# Design review: a minibinder against the Grb14 Ras-associating domain

Target, the Ras-associating domain of bovine growth factor receptor-bound protein 14 (Grb14): KKQVIKVYSEDETSRALEVPSDITARDVCQLLILKNHYIDDHSWTLFEHLPHVGLERTIEDHELVIEVLSNWGMEEENKLYFRKNYA

Starting binder, 94 residues: GETFLEYFEERYDEILSDLREIVKSNPKMRKKFSDEDVEEFFEEALKYVKKNPEFSDDYIDDIFDDLVDAFDNKGKSPIADFLFIQLLNKFLNQ

The predicted pose of the binder on its target:
């Protein structure tokens, strides 16, 4: 099965992706790196932002993104963000 | 198989009812998005899909941008955005 997810950048622009239901956060990052022509770097990450409970959480590389989204419920303000972590 | 337009136009009343139930299930959305707003959303979504008759991945982001613009002035664009994701996933999993 496939699903559409919408992933935001820090400037609030976004990109819709059609992804398999078993996609990992690392795989999503790799798709976005490819689509944006970025240099592949493991510092690219996804995080979830759930404003109704005040949670911002980095999604770990191995996590299944569709499972993360399944826990969101029908909250239209929840977003996935794609950002490069500068350590 | 069926195109997005063929699928949703043939099932217009059923899908409109489903969209209205989604909005009603969330108190925050229900306060901002009337039954008439849901119908306007669905008509705008189909209109923008008609502008991109191939409905490929390249055009999905353009449709989102058009929908956001249509609903932005009233603080309704996050709901329109959310509902279009629901339509896309319903079509993909038909």
């Amino acid at each position: 099965k496939k699903q559409v997810i919408k992933v935001y950048s820090e400037d609030e622009t976004s990109r819709a992706l059609e992804v398999p239901s078993d996609i990992t956060a690392r795989d999503v990052c790799q798709l976005l790196i490819l689509k944006n022509h970025y240099i592949d770097d493991h510092s690219w990450t996804l995080f979830e932002h759930l404003p109704h409970v005040g949670l911002e959480r980095t999604i770990e590389d191995h996590e299944l993104v569709i499972e993360v989204l399944s826990n969101w419920g029908m909250e239209e303000e929840n977003k996935l963000y794609f950002r490069k972590n500068y350590a | 198989g069926e195109t997005f337009l063929e699928y949703f136009e043939e099932r217009y009343d059923e899908i409109l009812s489903d969209l209205r139930e989604i909005v009603k299930s969330n108190p925050k959305m229900r306060k901002k998005f009337s039954d008439e707003d849901v119908e306007e959303f669905f008509e705008e979504a189909l209109k923008y899909v008609k502008k991109n008759p191939e409905f490929s991945d390249d055009y999905i982001d353009d449709i989102f941008d058009d929908l956001v613009d249509a609903f932005d002035n009233k603080g309704k664009s996050p709901i329109a955005d959310f509902l279009f994701i629901q339509l896309l996933n319903k079509f993909l999993n038909q």

The site combined target strands, K2 to K6 and R15 to E18, with a loop carrying M74 and E76. Binder helices 4 and 5 lay against the strands, where D61, N89 and N93 hydrogen-bonded to exposed backbone. The binder's I22, N26, M29, I79 and F82 met the loop.

All structures and binding effects described here were computed, and none was measured. Each candidate was made from the parent sequence, meaning the best design up to that point, and was compared with it.

## 1. S25P

Swapping the binder's S25 for proline left the ranking about the same. Neither residue kept up contact with the target, and this spot at the end of helix 1 apparently tolerated proline's rigid backbone. The swap was not kept.

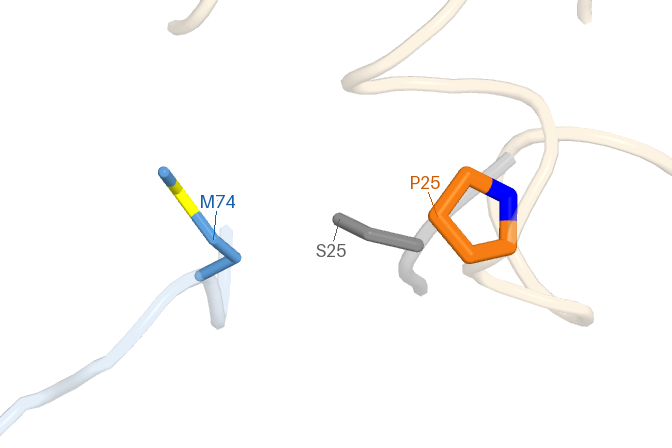
S25P near target M74, with the old side chain in gray, the new one in orange and target residues in blue. Here and below, any dashes link polar atoms that lie close in one sampled model; some don't hold up in repeat predictions, and the text doesn't count them.

## 2. M29F

M29F, in helix 2, gave a poorer predicted binder and was dropped. Phenylalanine still rested against target E76, and binder K28 gained a salt bridge to that glutamate. However, binder I79 lost E76 and N89 lost target Q3. A rigid ring may have fitted beside the loop less easily than flexible methionine.

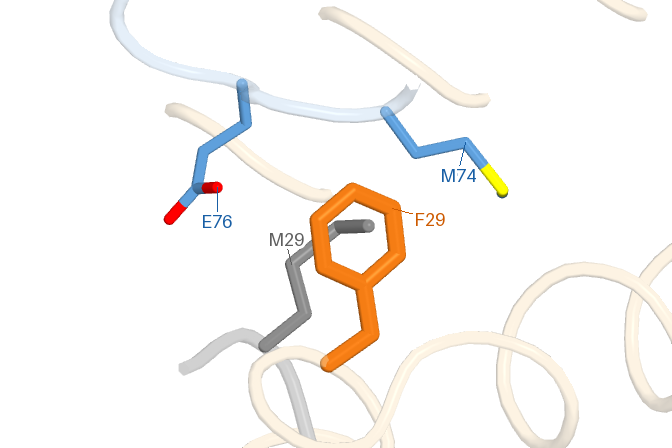
M29F with target M74 and E76.

## 3. D61N

With D61N in helix 4, the modelled interface improved, and this candidate became the parent sequence. Asparagine preserved the hydrogen bond to the backbone of target A16 and leaned on A16 rather than R15. Binder K28 gained a salt bridge with target E77, while I79 drew back from E76. A neutral amide plausibly suited the strand edge because it can both donate and accept hydrogen bonds without burying a charge.

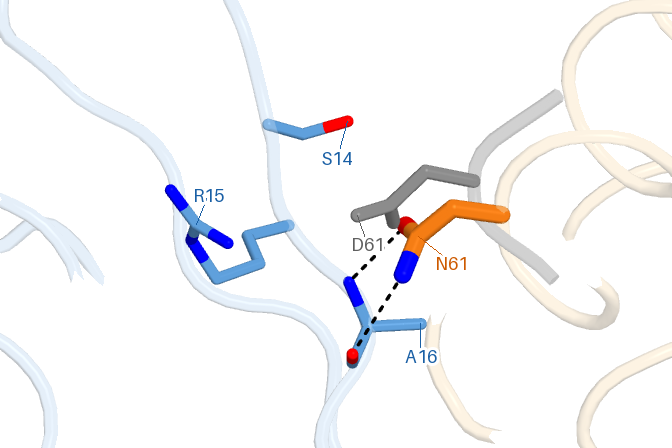
D61N with target S14, R15 and A16.

## 4. L92S

The L92S candidate ranked worse and was set aside. Leucine in helix 5 had covered target Q3 and E18. Serine replaced that coverage with a hydrogen bond to the backbone of target K2, and binder D81 and N89 lost close contact with K6 and Q3, respectively. The new bond apparently did not make up for the missing nonpolar surface.

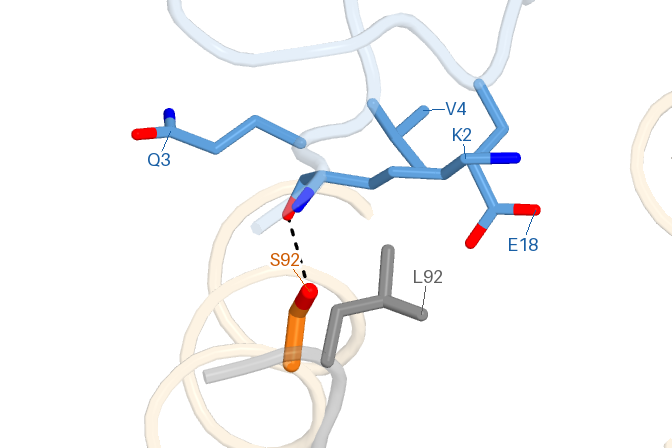
L92S with target K2, Q3, V4 and E18.

## 5. D72E

D72E made no appreciable difference to the ranking, so the parent sequence stood. The swap lengthened an acidic side chain in a binder loop, and neither version engaged the target consistently.

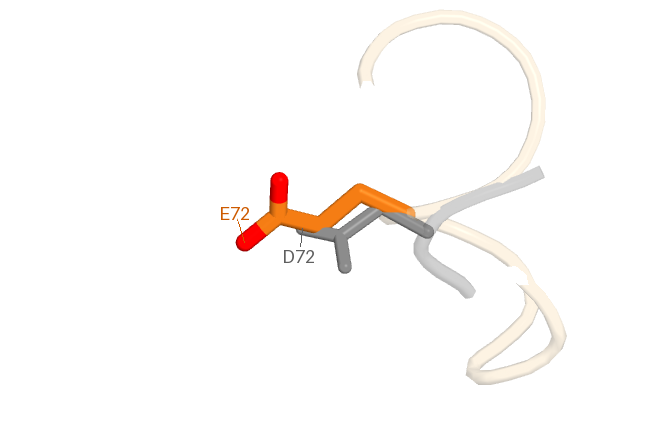
D72E, with no target residue near enough to be drawn.

## 6. I79R and Q86E

Together, I79R and Q86E ranked far worse and were discarded. These helix 5 positions had only grazed target E76 and M74, respectively, and after the swaps the binder could not be placed reliably on the target. New charges beside the loop may have been disruptive, but neither swap was tested alone.

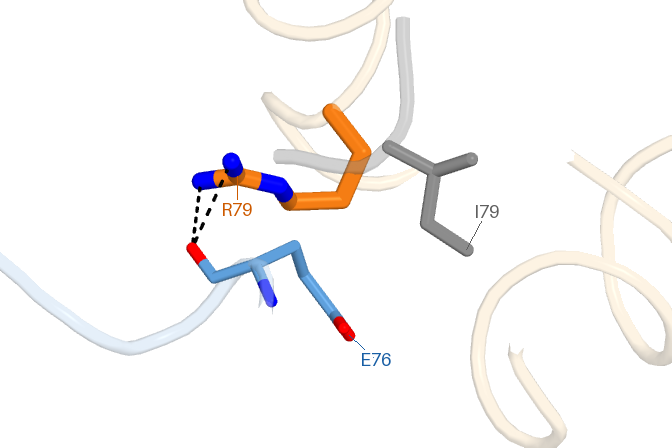
I79R with target E76.

## 7. F64M

F64M, in helix 4, ranked level with the parent sequence and was not adopted. Phenylalanine had lain against target K6 and A16, whereas methionine reached only K6. Binder N26 gained a hydrogen bond to target E75, and D81 sat less closely against K6. The aromatic ring therefore seemed dispensable.

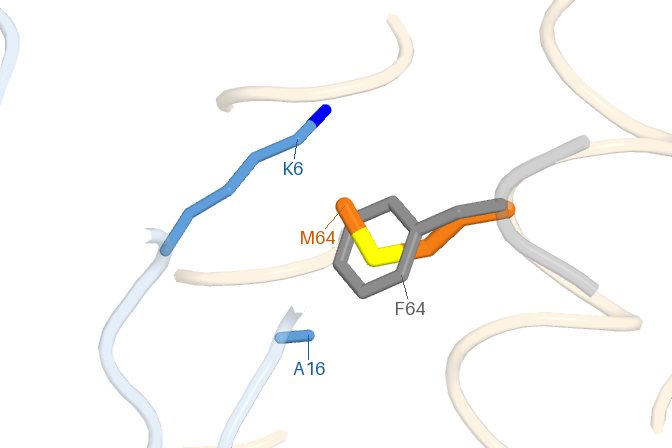
F64M with target K6 and A16.

## 8. D81Q

Predicted binding was essentially unchanged by D81Q, and aspartate stayed. Its salt bridge from helix 5 to target K6 became a hydrogen bond from glutamine. Elsewhere, binder N26 bonded to target E75 and Q86 settled against M74. A neutral polar partner for K6 appeared to serve about as well as a charged one.

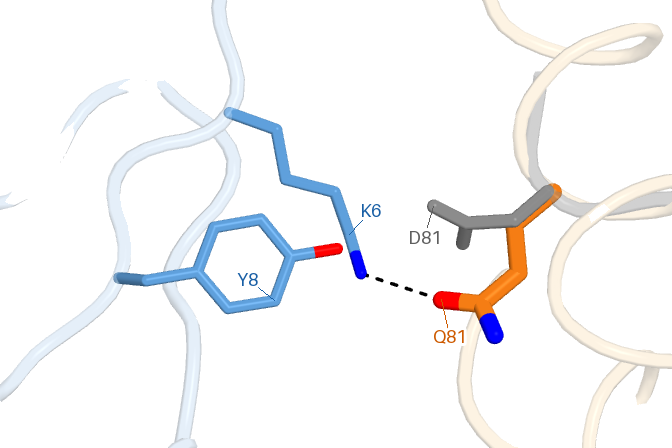
D81Q with target K6 and Y8.

## 9. I79Y

The modelled interface deteriorated with I79Y, which was not carried forward. Tyrosine pressed against target E76, which isoleucine had only brushed, and binder I22 made contact with M74. Since contacts were gained, they do not account for the decline.

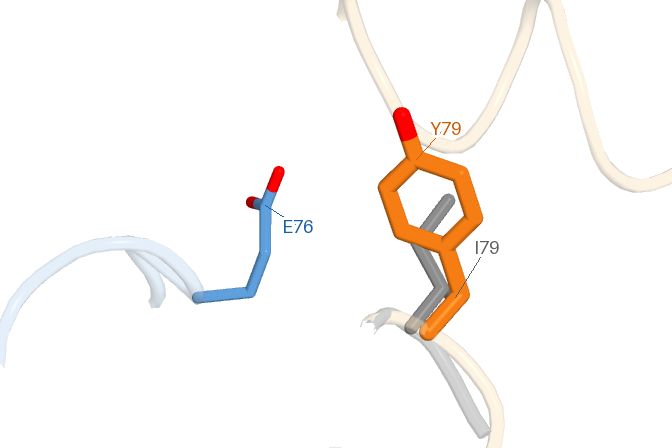
I79Y with target E76.

## 10. F64R

F64R produced a better predicted binder and became the parent sequence. Arginine kept the contact with target A16 and added hydrogen bonds to both the backbone and side chain of S14, despite lying near positively charged K6. Binder D57 met target L17, I22 met M74 and I85 moved from K6 to V4, while D81 sat less snugly against K6.

As methionine had brought no gain here, the likely advantage was arginine's polar tip, which could bond to the strand while its long stem supplied nonpolar contact.

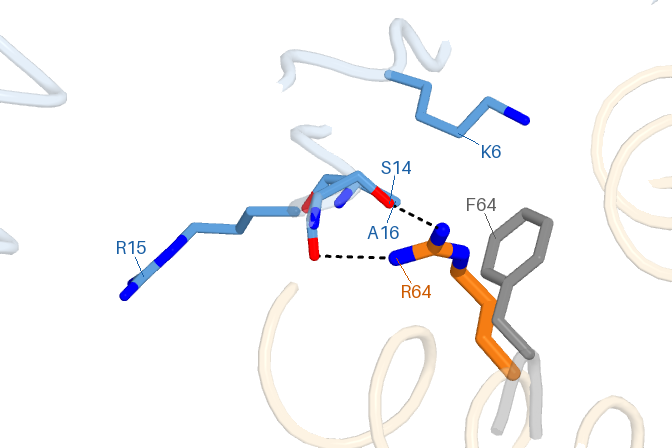
F64R with target K6, S14, R15 and A16.

## 11. M29A

Shortening M29 to alanine made the candidate rank worse, so methionine remained. Alanine no longer reached target E76, and binder F82 lost its contact with E75. The longer side chain probably helped seat the binder against this loop.

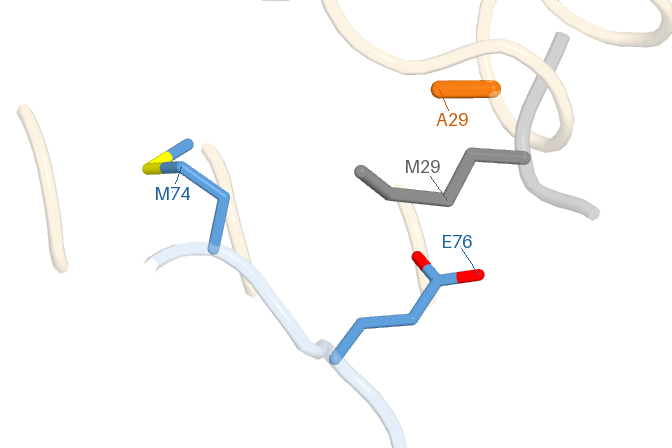
M29A with target M74 and E76.

## 12. M29K

M29K was a poorer predicted binder and was not retained. Lysine stayed against target E76 and formed a salt bridge with it. Binder N26 also bonded to E76, and F55 met target E18. Yet target M74 lost its contacts with binder I22 and F82, along with its backbone hydrogen bond to N26. The grip on M74 seemed to be worth more than the new charge pair.

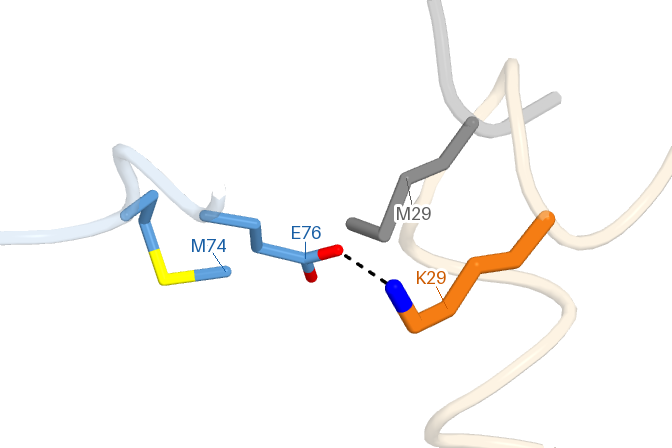
M29K with target M74 and E76.

## 13. L92I

Under L92I the modelled interface deteriorated, and leucine was kept. Isoleucine touched target K2 and E18 as well as leucine's partner Q3, and binder N61 met R15. At the target loop, though, binder M29, F82 and Q86 lost contact with E76, E75 and M74, respectively. Branching close to the backbone may have shifted helix 5, gaining local contact at the loop's expense.

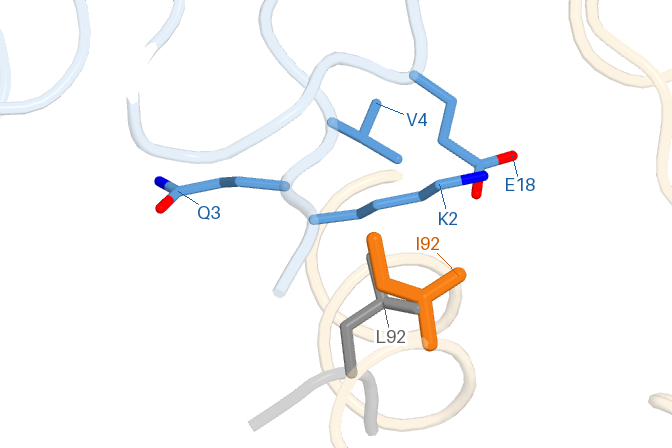
L92I with target K2, Q3, V4 and E18.

## 14. N89T

N89T ranked far worse and was rejected. Asparagine in helix 5 had nestled against target V4 and hydrogen-bonded to its backbone. With threonine, no dependable binding arrangement emerged. The shorter, branched side chain probably could not reproduce that bond, which suggests that N89 anchored the helix to the strand.

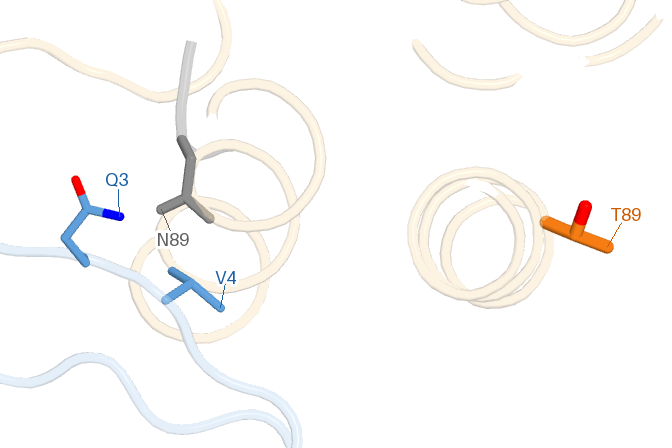
N89T, overlaid on the earlier design's pose, with target Q3 and V4.

## 15. D62F

The D62F candidate ranked better and took over as the parent sequence. Neither residue at this helix 4 position had lasting contact with the target, so the interface offers no direct explanation. Removing a charge from an acidic stretch, or adding nonpolar contact within the binder, may have steadied the helix.

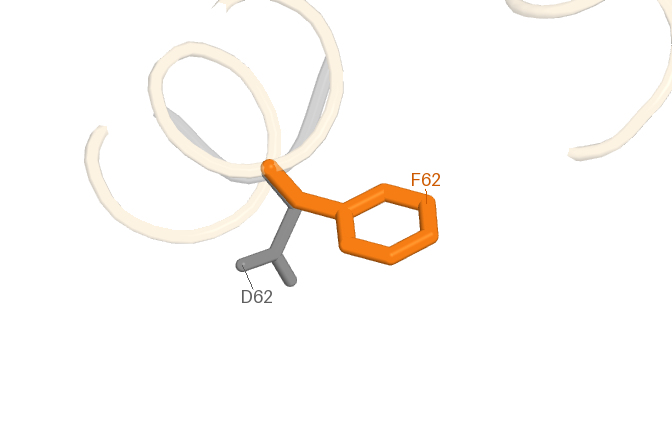
D62F, with no target residue within drawing range.

## 16. Y59S and V68A

Combining Y59S and V68A yielded a better predicted binder, and both swaps entered the parent sequence. Both shrank helix 4 side chains that did not regularly touch the target before or after. The only new contact was between binder F55 and target E18. The helix may have settled differently, but the gain cannot be assigned to either swap alone.

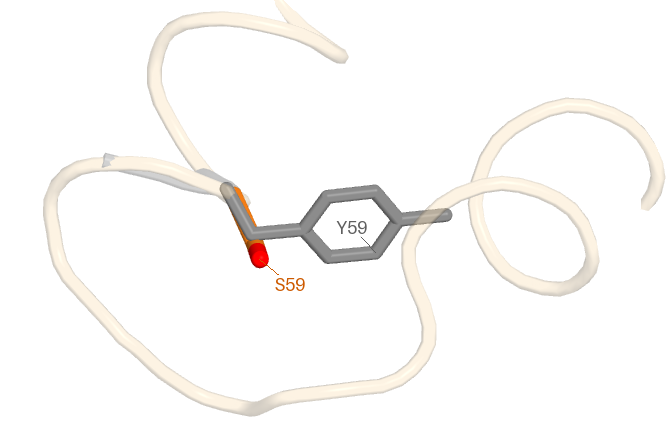
Y59S, with no target residue close enough to show.

## 17. F82E

F82E gave a poorer predicted binder and went no further. Phenylalanine in helix 5 had spread across target M74, E75 and E76, whereas glutamate merely skimmed K6. Binder N26 lost its hydrogen bonds to M74 and E75, and M29 lost E76, although K28 now touched it. The swap removed a broad nonpolar face and put negative charge near an acidic loop, and both changes probably hurt.

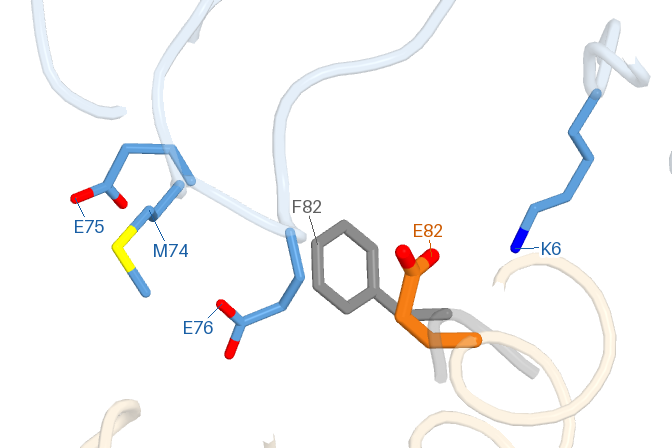
F82E with target K6, M74, E75 and E76.

## 18. R64F and S77G

With R64F and S77G, the modelled interface deteriorated sharply, and the parent sequence was retained. Phenylalanine lay against target K6 and A16 but could not make arginine's hydrogen bonds to S14. The binder also lost the K28 salt bridge to E77, the D57 contact with L17 and the I85 contact with V4, while I79 regained E76.

Position 77 stayed clear of the target, though glycine could have loosened the start of helix 5. The decline agreed with the earlier preference for arginine at 64, but each swap's share was unresolved.

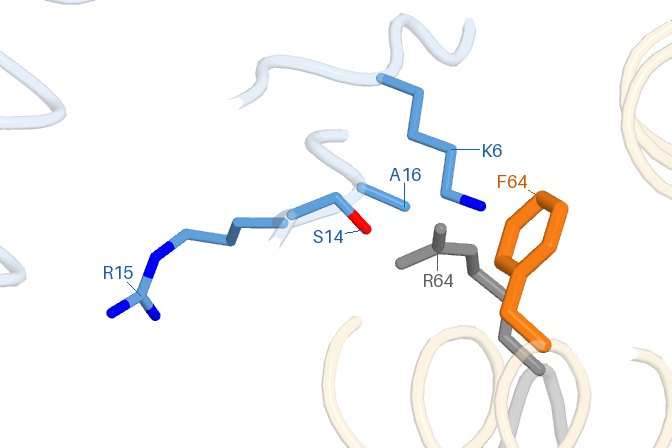
R64F with target K6, S14, R15 and A16.

## The best design and what the target favors

The best design was candidate 16, carrying Y59S, D61N, D62F, F64R and V68A. It ranked far better than the start, and its interface was predicted with confidence.

Final binder: GETFLEYFEERYDEILSDLREIVKSNPKMRKKFSDEDVEEFFEEALKYVKKNPEFSDDSINFIRDDLADAFDNKGKSPIADFLFIQLLNKFLNQ

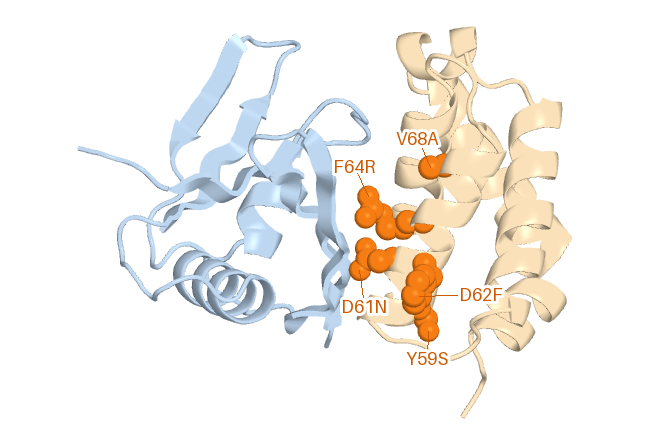
The final complex, with the target in pale blue, the binder in pale orange and side chains that differ from the start as orange spheres.

Along the target strands, the predictions favor polar side chains that reach exposed backbone: binder N89 for V4, a neutral N61 for A16 and R64 for S14. Nonpolar cover came from I85 and L88 over V4 and from L92 over K2 and Q3, with leucine preferred to serine or isoleucine. Target K6 accepted either aspartate or glutamine at binder position 81.

At the target loop, the predictions favor a broad nonpolar F82 and a flexible, uncharged M29, supported by I22 against M74 and hydrogen bonds from N26. Binder K28 paired with E77, but the loop's acidity was no general invitation to add positive charge, as M29K showed.

The predictions argue against threonine at 89, glutamate at 82, aromatic rings at 29 or 79, alanine at 29, and the pairing of I79R with Q86E. They also favor exploring helix 4 positions away from the target, and judging each new contact by whether the binder keeps its hold on both the strands and the loop.